# A nanobody against the Holdemania cold-shock protein

The target was a cold-shock protein from Holdemania, or possibly one domain of it. Proteins of this family are small β-barrels that bind single-stranded nucleic acids.

Target sequence: MIKGTVKFFEDKKGYGFIAGDNGVDYFFHWSDLQMEGFKKAEKDQRVTFEVIQGDRGEKAGSVCLEA

Starting nanobody (VHH): EVQLVESGGGLVQAGDSLRLSCTASGRTSSIETMAWFRQAPGKEREFVSVIHWRSGRTDYADSVRGRFSISADSAKNTVYLQMNSLKPEDTAVYYCAVTSLAMYQREPLSEWFDHWGQGTQVTVSS

Here is the predicted structure of the unmutated complex.
């Protein structure tokens, strides 16, 4: 599990990037968000996530907002 | 703002090599990733190669893997594309692009790049 900050989320396309605390930016899709209801993220939200292998390389999975 | 200038293009024969350069100027401190894209006549712009500025990680489109090599000289804010064993199908305008994303994505999308150069023509005759 890695911590990071949402760098942006493109509402219409349903994806964004997380600036990981390790200095790497990770792609995520809205389906990677672990929340109830409509899945979205906003810039500057703090999150935890797993680094997983996606179709285009490493991405963020199991993205959870921090309390 | 960032300015990007490509150079090194030209007309060559199949099997020849060329080295492209792309120099960044202006507000370059936010640059994290630099890439080459290319566009052949009548085709969509396609990814060629990417280099992650700080880690030095690189990746390539399958069509150029093993023939092209991307490298960087951070002291000069310059990225290079060494193109070996050129084929007629490599004929295109080659564009340099940069982004503030420090990403390790294979074949990044062109929409993820903030600034683009004017392009340099590479023509490979049979």
């Amino acid at each position: 599990m890695i911590k990071g900050t949402v760098k942006f989320f493109e509402d219409k396309k349903g994806y964004g990037f997380i600036a990981g605390d390790n200095g790497v930016d990770y792609f995520f899709h809205w389906s990677d968000l672990q929340m109830e209801g409509f899945k979205k993220a906003e810039k500057d939200q703090r999150v935890t996530f797993e680094v997983i292998q996606g179709d285009r390389g490493e991405k963020a999975g199991s993205v959870c907002l921090e309390a | 703002e960032v300015q990007l200038v490509e150079s090194g293009g030209g007309l060559v024969q199949a099997g020849d090599s060329l080295r492209l350069s792309c120099t960044a100027s202006g507000r370059t401190s936010s640059i994290e990733t630099m890439a080459w894209f290319r566009q052949a006549p009548g085709k969509e712009r396609e990814f060629v190669s990417v280099i992650h500025w700080r880690s030095g990680r690189t990746d390539y489109a399958d069509s150029v893997r093993g023939r092209f090599s991307i490298s960087a000289d951070s002291a000069k804010n310059t990225v290079y594309l060494q193109m070996n064993s050129l084929k007629p199908e490599d004929t295109a305008v080659y564009y340099c692009a940069v982004t503030s994303l420090a990403m390790y994505q294979r074949e990044p999308l062109s929409e993820w790049f903030d600034h683009w150069g004017q392009g340099t023509q590479v023509t490979v005759s049979s």

The site lay mostly on the target's strands, with an aromatic patch (Phe8, Tyr15, Phe17, Phe27) next to Lys7, the Gly23–Tyr26 stretch and Gly57–Lys59. Loops contributed Lys13, Asp55 and Arg56. The starting nanobody met this surface through CDR3. Residues are numbered sequentially along each chain, not by an antibody scheme.

All structures and binding effects here were computed, and none was measured. Each variant was made from, and compared with, the reference, meaning the best design up to that point. Swaps were always in the binder, and in CDR3 unless noted.

## CDR3 along Phe17 and the Arg56 loop

The first variant swapped Met103 to Trp and Arg106 to Gln. Met103 had rested on target Phe17, while Arg106 lay against target Arg56 and hydrogen-bonded to the backbone there and at Asp55. The result was a large predicted loss, and the starting design remained the reference. No reliable binding pose emerged. The indole may have been too bulky, or Gln too short to replace Arg, but the effects could not be separated.

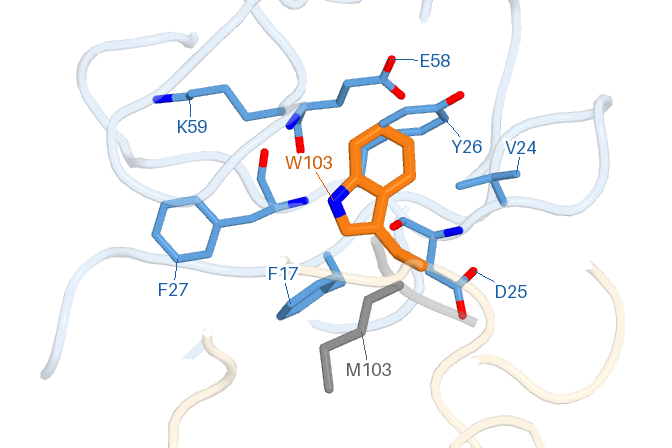
Met103 to Trp, overlaid on the earlier design's pose near target Phe17, Asp25 and Phe27, with the old side chain gray, the new one orange and target residues blue. Here and below, any dashes link polar atoms that lie close in one sampled model; only those that persist from model to model count as bonds in the text.

Next came Ser100 to Asp with Gln105 to Tyr. The backbone of Ser100 had hydrogen-bonded to target Lys7, and Gln105 had touched target Arg56 and bonded to the Glu58 backbone. This brought a predicted gain, and the variant became the reference. Asp100 kept the backbone bond. Tyr105 lay against target Phe17, Phe27, Arg56, Gly57 and Glu58, with hydrogen bonds to the backbones of Phe27 and Glu58. A ring with a polar tip seemed well suited to this mix of aromatic surface and exposed backbone, though Asp100 may have shared the credit.

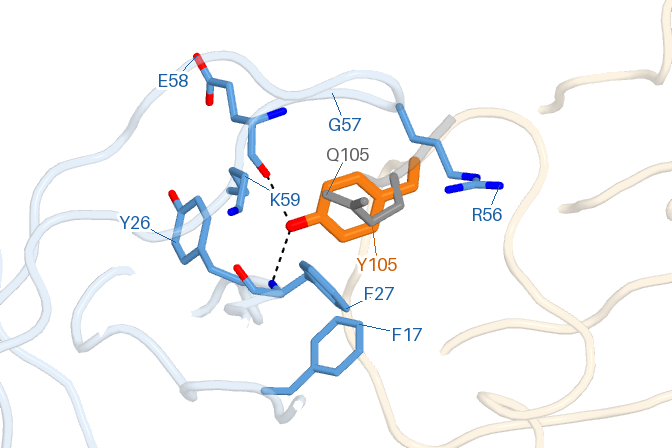
Gln105 to Tyr, with target Phe17, Phe27 and Arg56–Lys59.

Asp100 to Ser and Tyr105 to Ile revisited the same positions, which held the bond to target Lys7 and the contacts from Phe17 to Glu58. A predicted loss followed. Ser100 still bonded to Lys7, and binder Trp112 gained a hydrogen bond to target Tyr15, but Ile105 touched only Phe17 and Arg56. A short, branched side chain probably could not replace the reach and hydrogen bonding of Tyr.

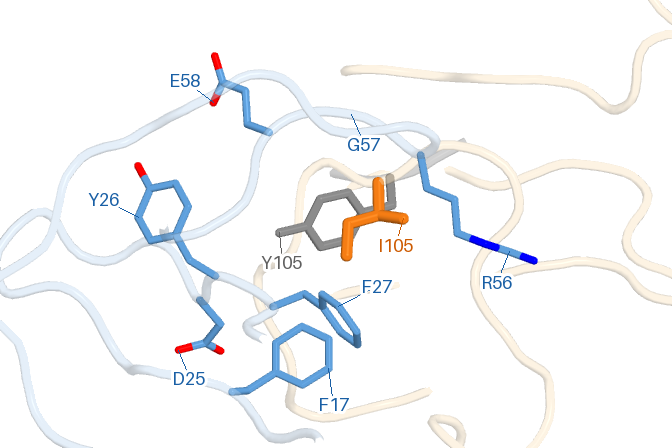
Tyr105 to Ile, with target Phe17, Phe27 and Arg56–Glu58.

## The aromatic patch and its lysines

Leu101 to Tyr was paired with Leu109 to Ile. Leu101 had sat among target Lys7, Phe8, Phe17 and Asp25, and Leu109 against target Arg56. The predicted loss was large, and the complex could not be modelled with confidence. Tyr may have crowded the space around position 101, although the second swap could also have contributed.

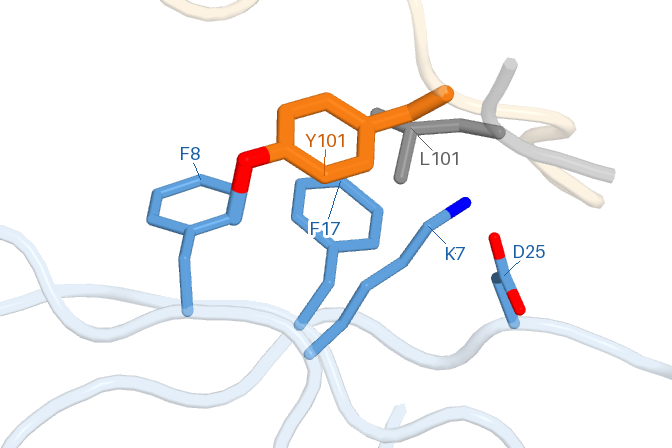
Leu101 to Tyr, with target Lys7, Phe8, Phe17 and Asp25.

Another variant combined Asp100 to Gly, Glu111 to Ile and Trp112 to Thr. Asp100 had its backbone bond to target Lys7. Glu111 formed a salt bridge with target Lys13 and both touched and hydrogen-bonded to Tyr15, while Trp112 covered target Tyr15, Phe17 and Phe27. Together the swaps gave a large predicted loss, with no dependable pose. Removing a charge pair and a broad ring while loosening the backbone was plausibly too much at once.

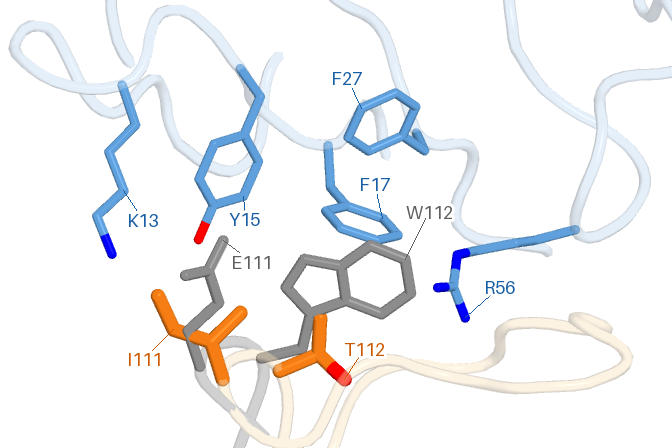
Trp112 to Thr and Glu111 to Ile, with target Lys13, Tyr15, Phe17 and Phe27.

## Val24 and the Asp55–Glu58 stretch

Tyr104, which leaned on target Val24, was swapped to Ser. So was Arg106, which lay along target Arg56 and bonded to the backbone of that loop. The pair produced a predicted loss. Ser104 had no lasting contact, Ser106 only grazed Arg56, and binder Leu101 came away from target Asp25. Serine was probably too small to reach the target from these positions.

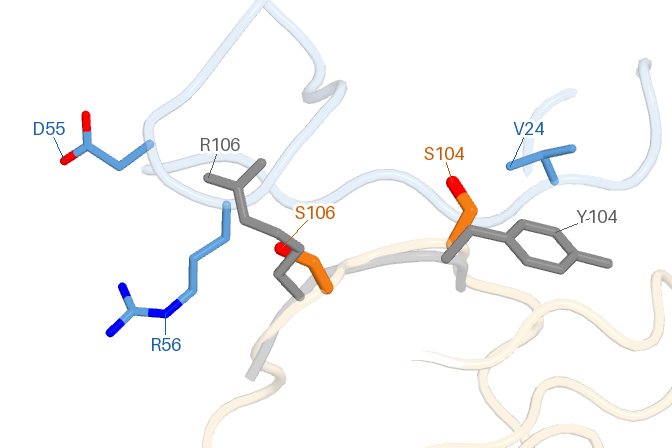
Arg106 to Ser and Tyr104 to Ser, with target Val24, Asp55 and Arg56.

Ser55 to Thr changed a CDR2 residue that had no stable contact, and Tyr105 to Gly removed the ring between target Phe17, Phe27 and Arg56–Glu58. A large predicted loss resulted. Thr55 stayed clear of the target, and Gly105 made only a backbone bond to Glu58. Binder Arg106 shifted toward target Phe27 and Gly57, giving up its bonds to Asp55 and Arg56, and binder Glu107 lost its backbone bond to Arg56. The Tyr ring thus appeared to hold its neighbors in place as well.

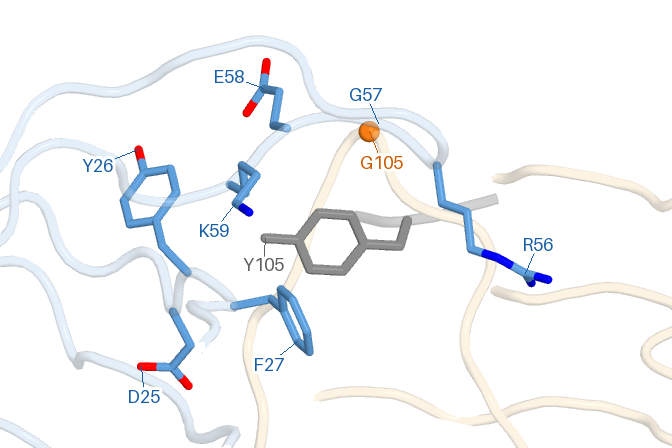
Tyr105 to Gly, with target Phe27 and Arg56–Lys59.

## Hydrophobic contacts across the strands

Leu101 to Tyr returned, this time with Trp112 to Phe. The Leu had contacted target Lys7, Phe8, Phe17 and Asp25, and the Trp target Tyr15, Phe17 and Phe27. This variant showed a large predicted loss and could not be placed reliably. Since both Tyr101 variants behaved this way, crowding at 101 was a reasonable suspicion, though the swap was never tested alone.

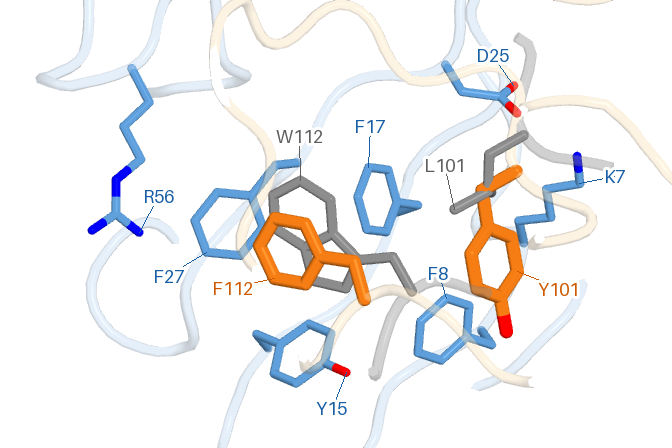
Leu101 to Tyr and Trp112 to Phe, with target Lys7, Phe8, Tyr15, Phe17 and Phe27.

Tyr105 to Met and Leu109 to Ile altered two residues touching target Arg56, with the Tyr also reaching Phe17, Phe27, Gly57 and Glu58. The outcome was a predicted loss. Ile109 preserved its contact and binder Arg54 gained a bond to the target Gly23 backbone, but Met105 touched Arg56 alone. A flexible hydrophobic chain was apparently a poor substitute for the ring. The surviving pose also suggested that Tyr101 had been the larger problem in the earlier Ile109 variant.

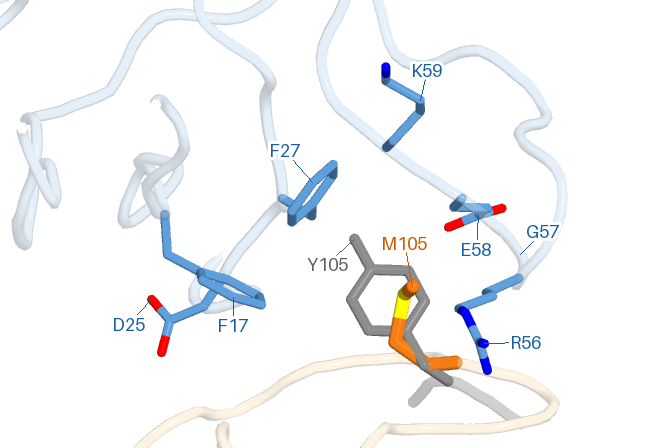
Tyr105 to Met, with target Phe17, Phe27 and Arg56–Glu58.

Tyr104 to Asp and Tyr105 to Gln replaced adjacent rings, one on target Val24 and the other spanning Phe17, Phe27 and Arg56–Glu58. These swaps led to a predicted loss. Asp104 left Val24 and merely brushed target Glu58, Gln105 kept only a bond to the Glu58 backbone, and binder Leu101 lost touch with Asp25. The polar side chains probably left hydrophobic surface uncovered, and Asp may also have been repelled by Glu58.

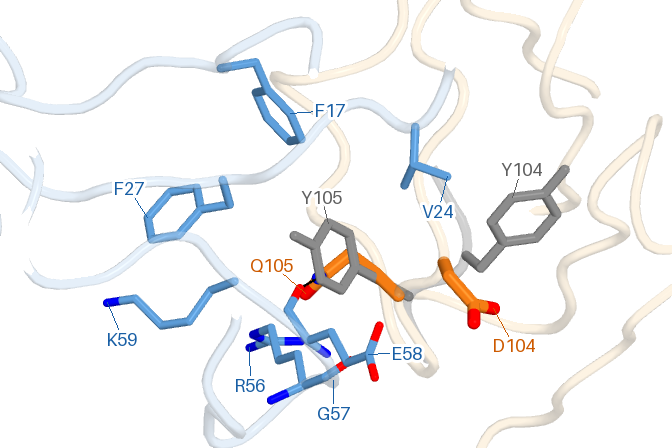
Tyr105 to Gln and Tyr104 to Asp, with target Phe17, Val24, Phe27 and Glu58.

Leu109 to Pro, at the contact with target Arg56, was combined with Trp112 to Phe, over target Tyr15, Phe17 and Phe27. They amounted to a predicted loss. Phe112 still met the same rings, but Pro109 no longer held Arg56. Binder Tyr105 lost its Phe17 contact and its bond to Phe27, and Leu101 slipped off Asp25. Either the proline or the smaller ring may have shifted the whole loop.

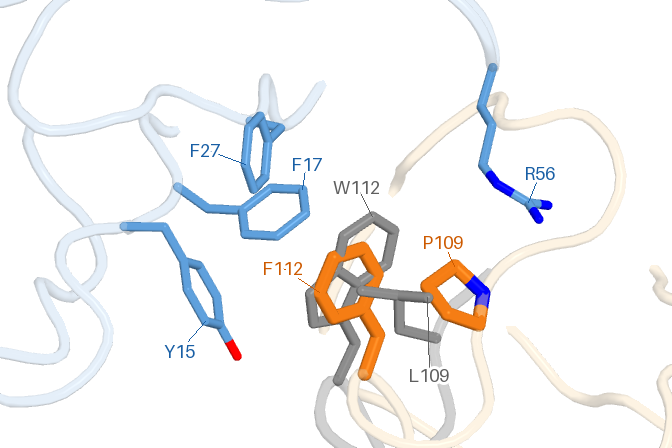
Trp112 to Phe and Leu109 to Pro, with target Tyr15, Phe17, Phe27 and Arg56.

## Lys13, Lys7 and the Gly23–Asp25 strand

Leu101 to Gly stripped away the side chain among target Lys7, Phe8, Phe17 and Asp25, while Glu111 to Asp shortened the partner of target Lys13 and Tyr15. There was a large predicted loss, and the binding mode became uncertain. Gly likely left a gap, and Asp, despite keeping the charge, may have fallen short of Lys13.

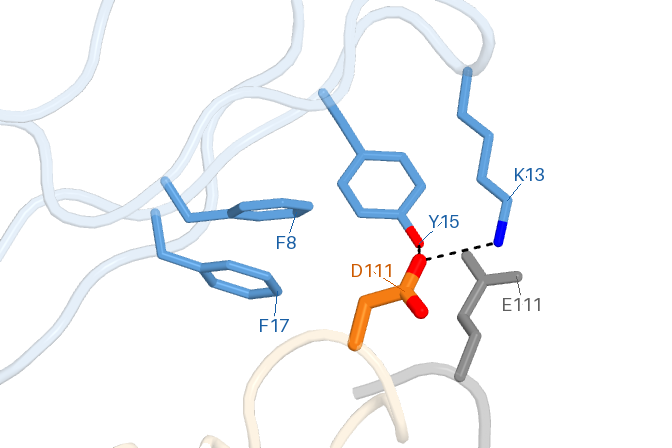
Glu111 to Asp, with target Phe8, Lys13, Tyr15 and Phe17.

His52 to Asn, in CDR2, came with Ala102 to Asn. His52 had no persistent contact, whereas the Ala102 backbone hydrogen-bonded to target Asp25. The variant delivered a predicted gain and took over as the reference. Asn52 remained out of contact. Asn102 kept the Asp25 bonds and added one to the target Gly23 backbone. A small amide suits such exposed backbone and was the likelier cause, though an indirect effect of Asn52 could not be excluded.

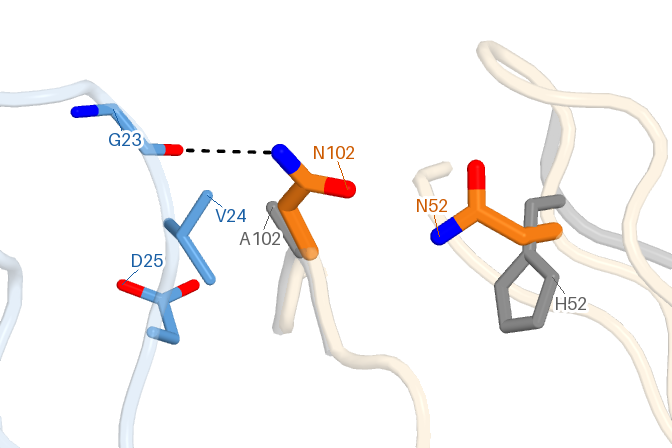
Ala102 to Asn and His52 to Asn, with target Gly23, Val24 and Asp25.

Asp100 to Arg and Leu101 to Trp were then tried together. In the new reference, Asp100 had a salt bridge to target Lys7 as well as its backbone bond, and Leu101 touched Lys7, Phe17 and Asp25. The predicted loss was large, leaving no trustworthy pose. Arg would have put a positive charge beside Lys7, and Trp may have overfilled the neighboring space.

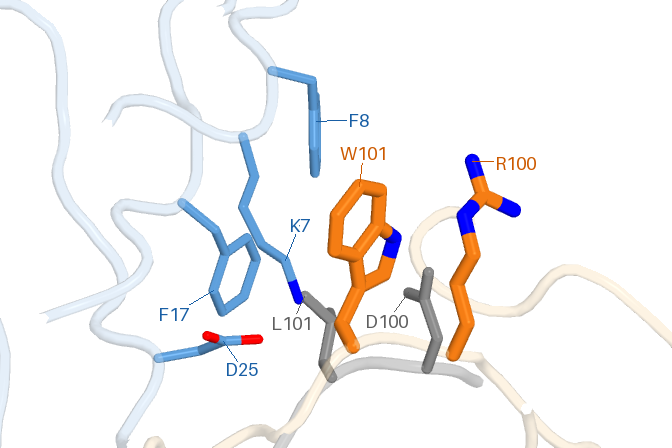
Leu101 to Trp and Asp100 to Arg, with target Lys7, Phe8, Phe17 and Asp25.

## The rim of the interface

One variant carried Arg57 to Phe in CDR2, Tyr104 to Phe and Asp114 to Glu. Of the old residues, only Tyr104 steadily touched the target, at Val24. A predicted gain made this the new reference. Phe104 stayed on Val24, suggesting that the hydroxyl was dispensable, and the other two remained off the target. The contacts did not explain the gain.

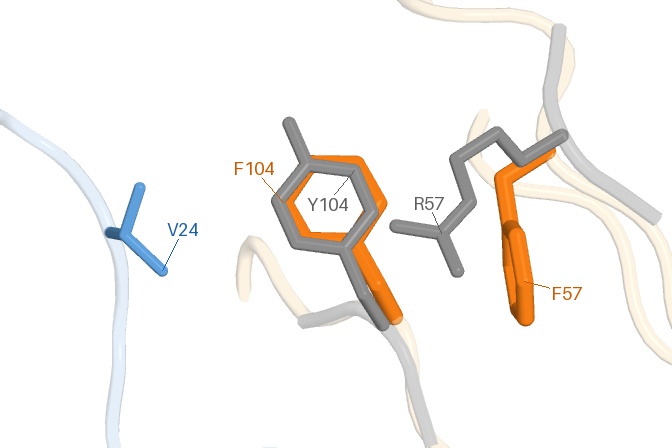
Tyr104 to Phe and Arg57 to Phe, with target Val24.

Glu107 to Thr was paired with Ser110 to Ala. Glu107 bonded to target Arg56 through its own backbone, and Ser110 had no regular contact. Predicted binding was essentially unchanged, so the reference stood. Thr107 made the same bond and Ala110 stayed away from the target, implying that neither side chain mattered much.

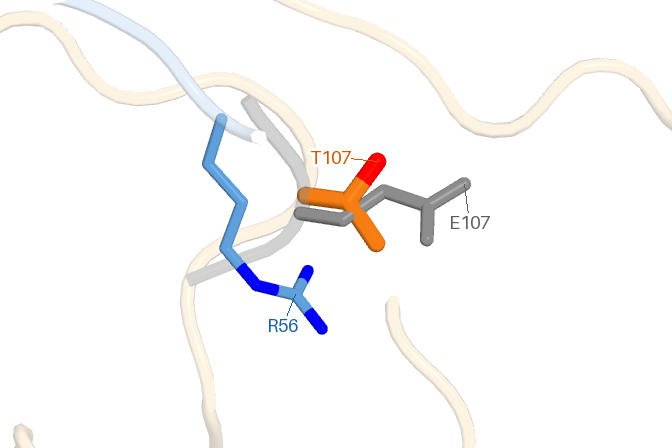
Glu107 to Thr, with target Arg56.

## The resulting complex

The best design overall was the variant that introduced Phe104. Relative to the start, it carried His52 to Asn, Arg57 to Phe, Ser100 to Asp, Ala102 to Asn, Tyr104 to Phe, Gln105 to Tyr and Asp114 to Glu. It showed a large predicted gain over the start, with a confidently modelled interface.

Final sequence: EVQLVESGGGLVQAGDSLRLSCTASGRTSSIETMAWFRQAPGKEREFVSVINWRSGFTDYADSVRGRFSISADSAKNTVYLQMNSLKPEDTAVYYCAVTDLNMFYREPLSEWFEHWGQGTQVTVSS

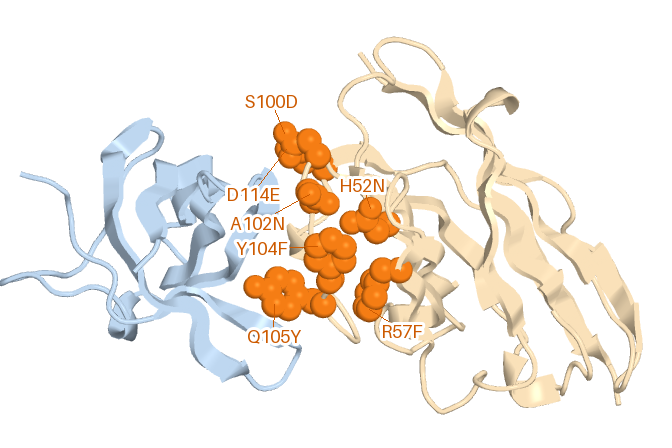
The whole final complex, with the target pale blue, the binder pale orange and side chains that differ from the start as orange spheres.

## What the target wants from a binder

The predictions favored a CDR3 that covered the target's aromatic patch. Binder Tyr105 had the strongest support, joining ring contacts on Phe17 and Phe27 with hydrogen bonds to the target backbone. Leu101, Met103 and Trp112 completed the cover, and a ring at 104, preferably in the Phe variant, lay on target Val24.

Around that core, the predictions favored binder Asp100 facing target Lys7, Glu111 facing Lys13, and Asn102 along Gly23–Asp25. Binder Arg106 and Leu109 held the Arg56 loop, while positions 107 and 110 tolerated the swaps tried.

The changes to avoid were Ile, Met, Gln or Gly at 105, Gly or a large ring at 101, and small polar residues at 104. Variants with Arg100, Trp103 or Pro109, or with Arg106, Glu111 or Trp112 replaced, also gave predicted losses. Because every variant combined swaps, these preferences remain inferences about individual positions.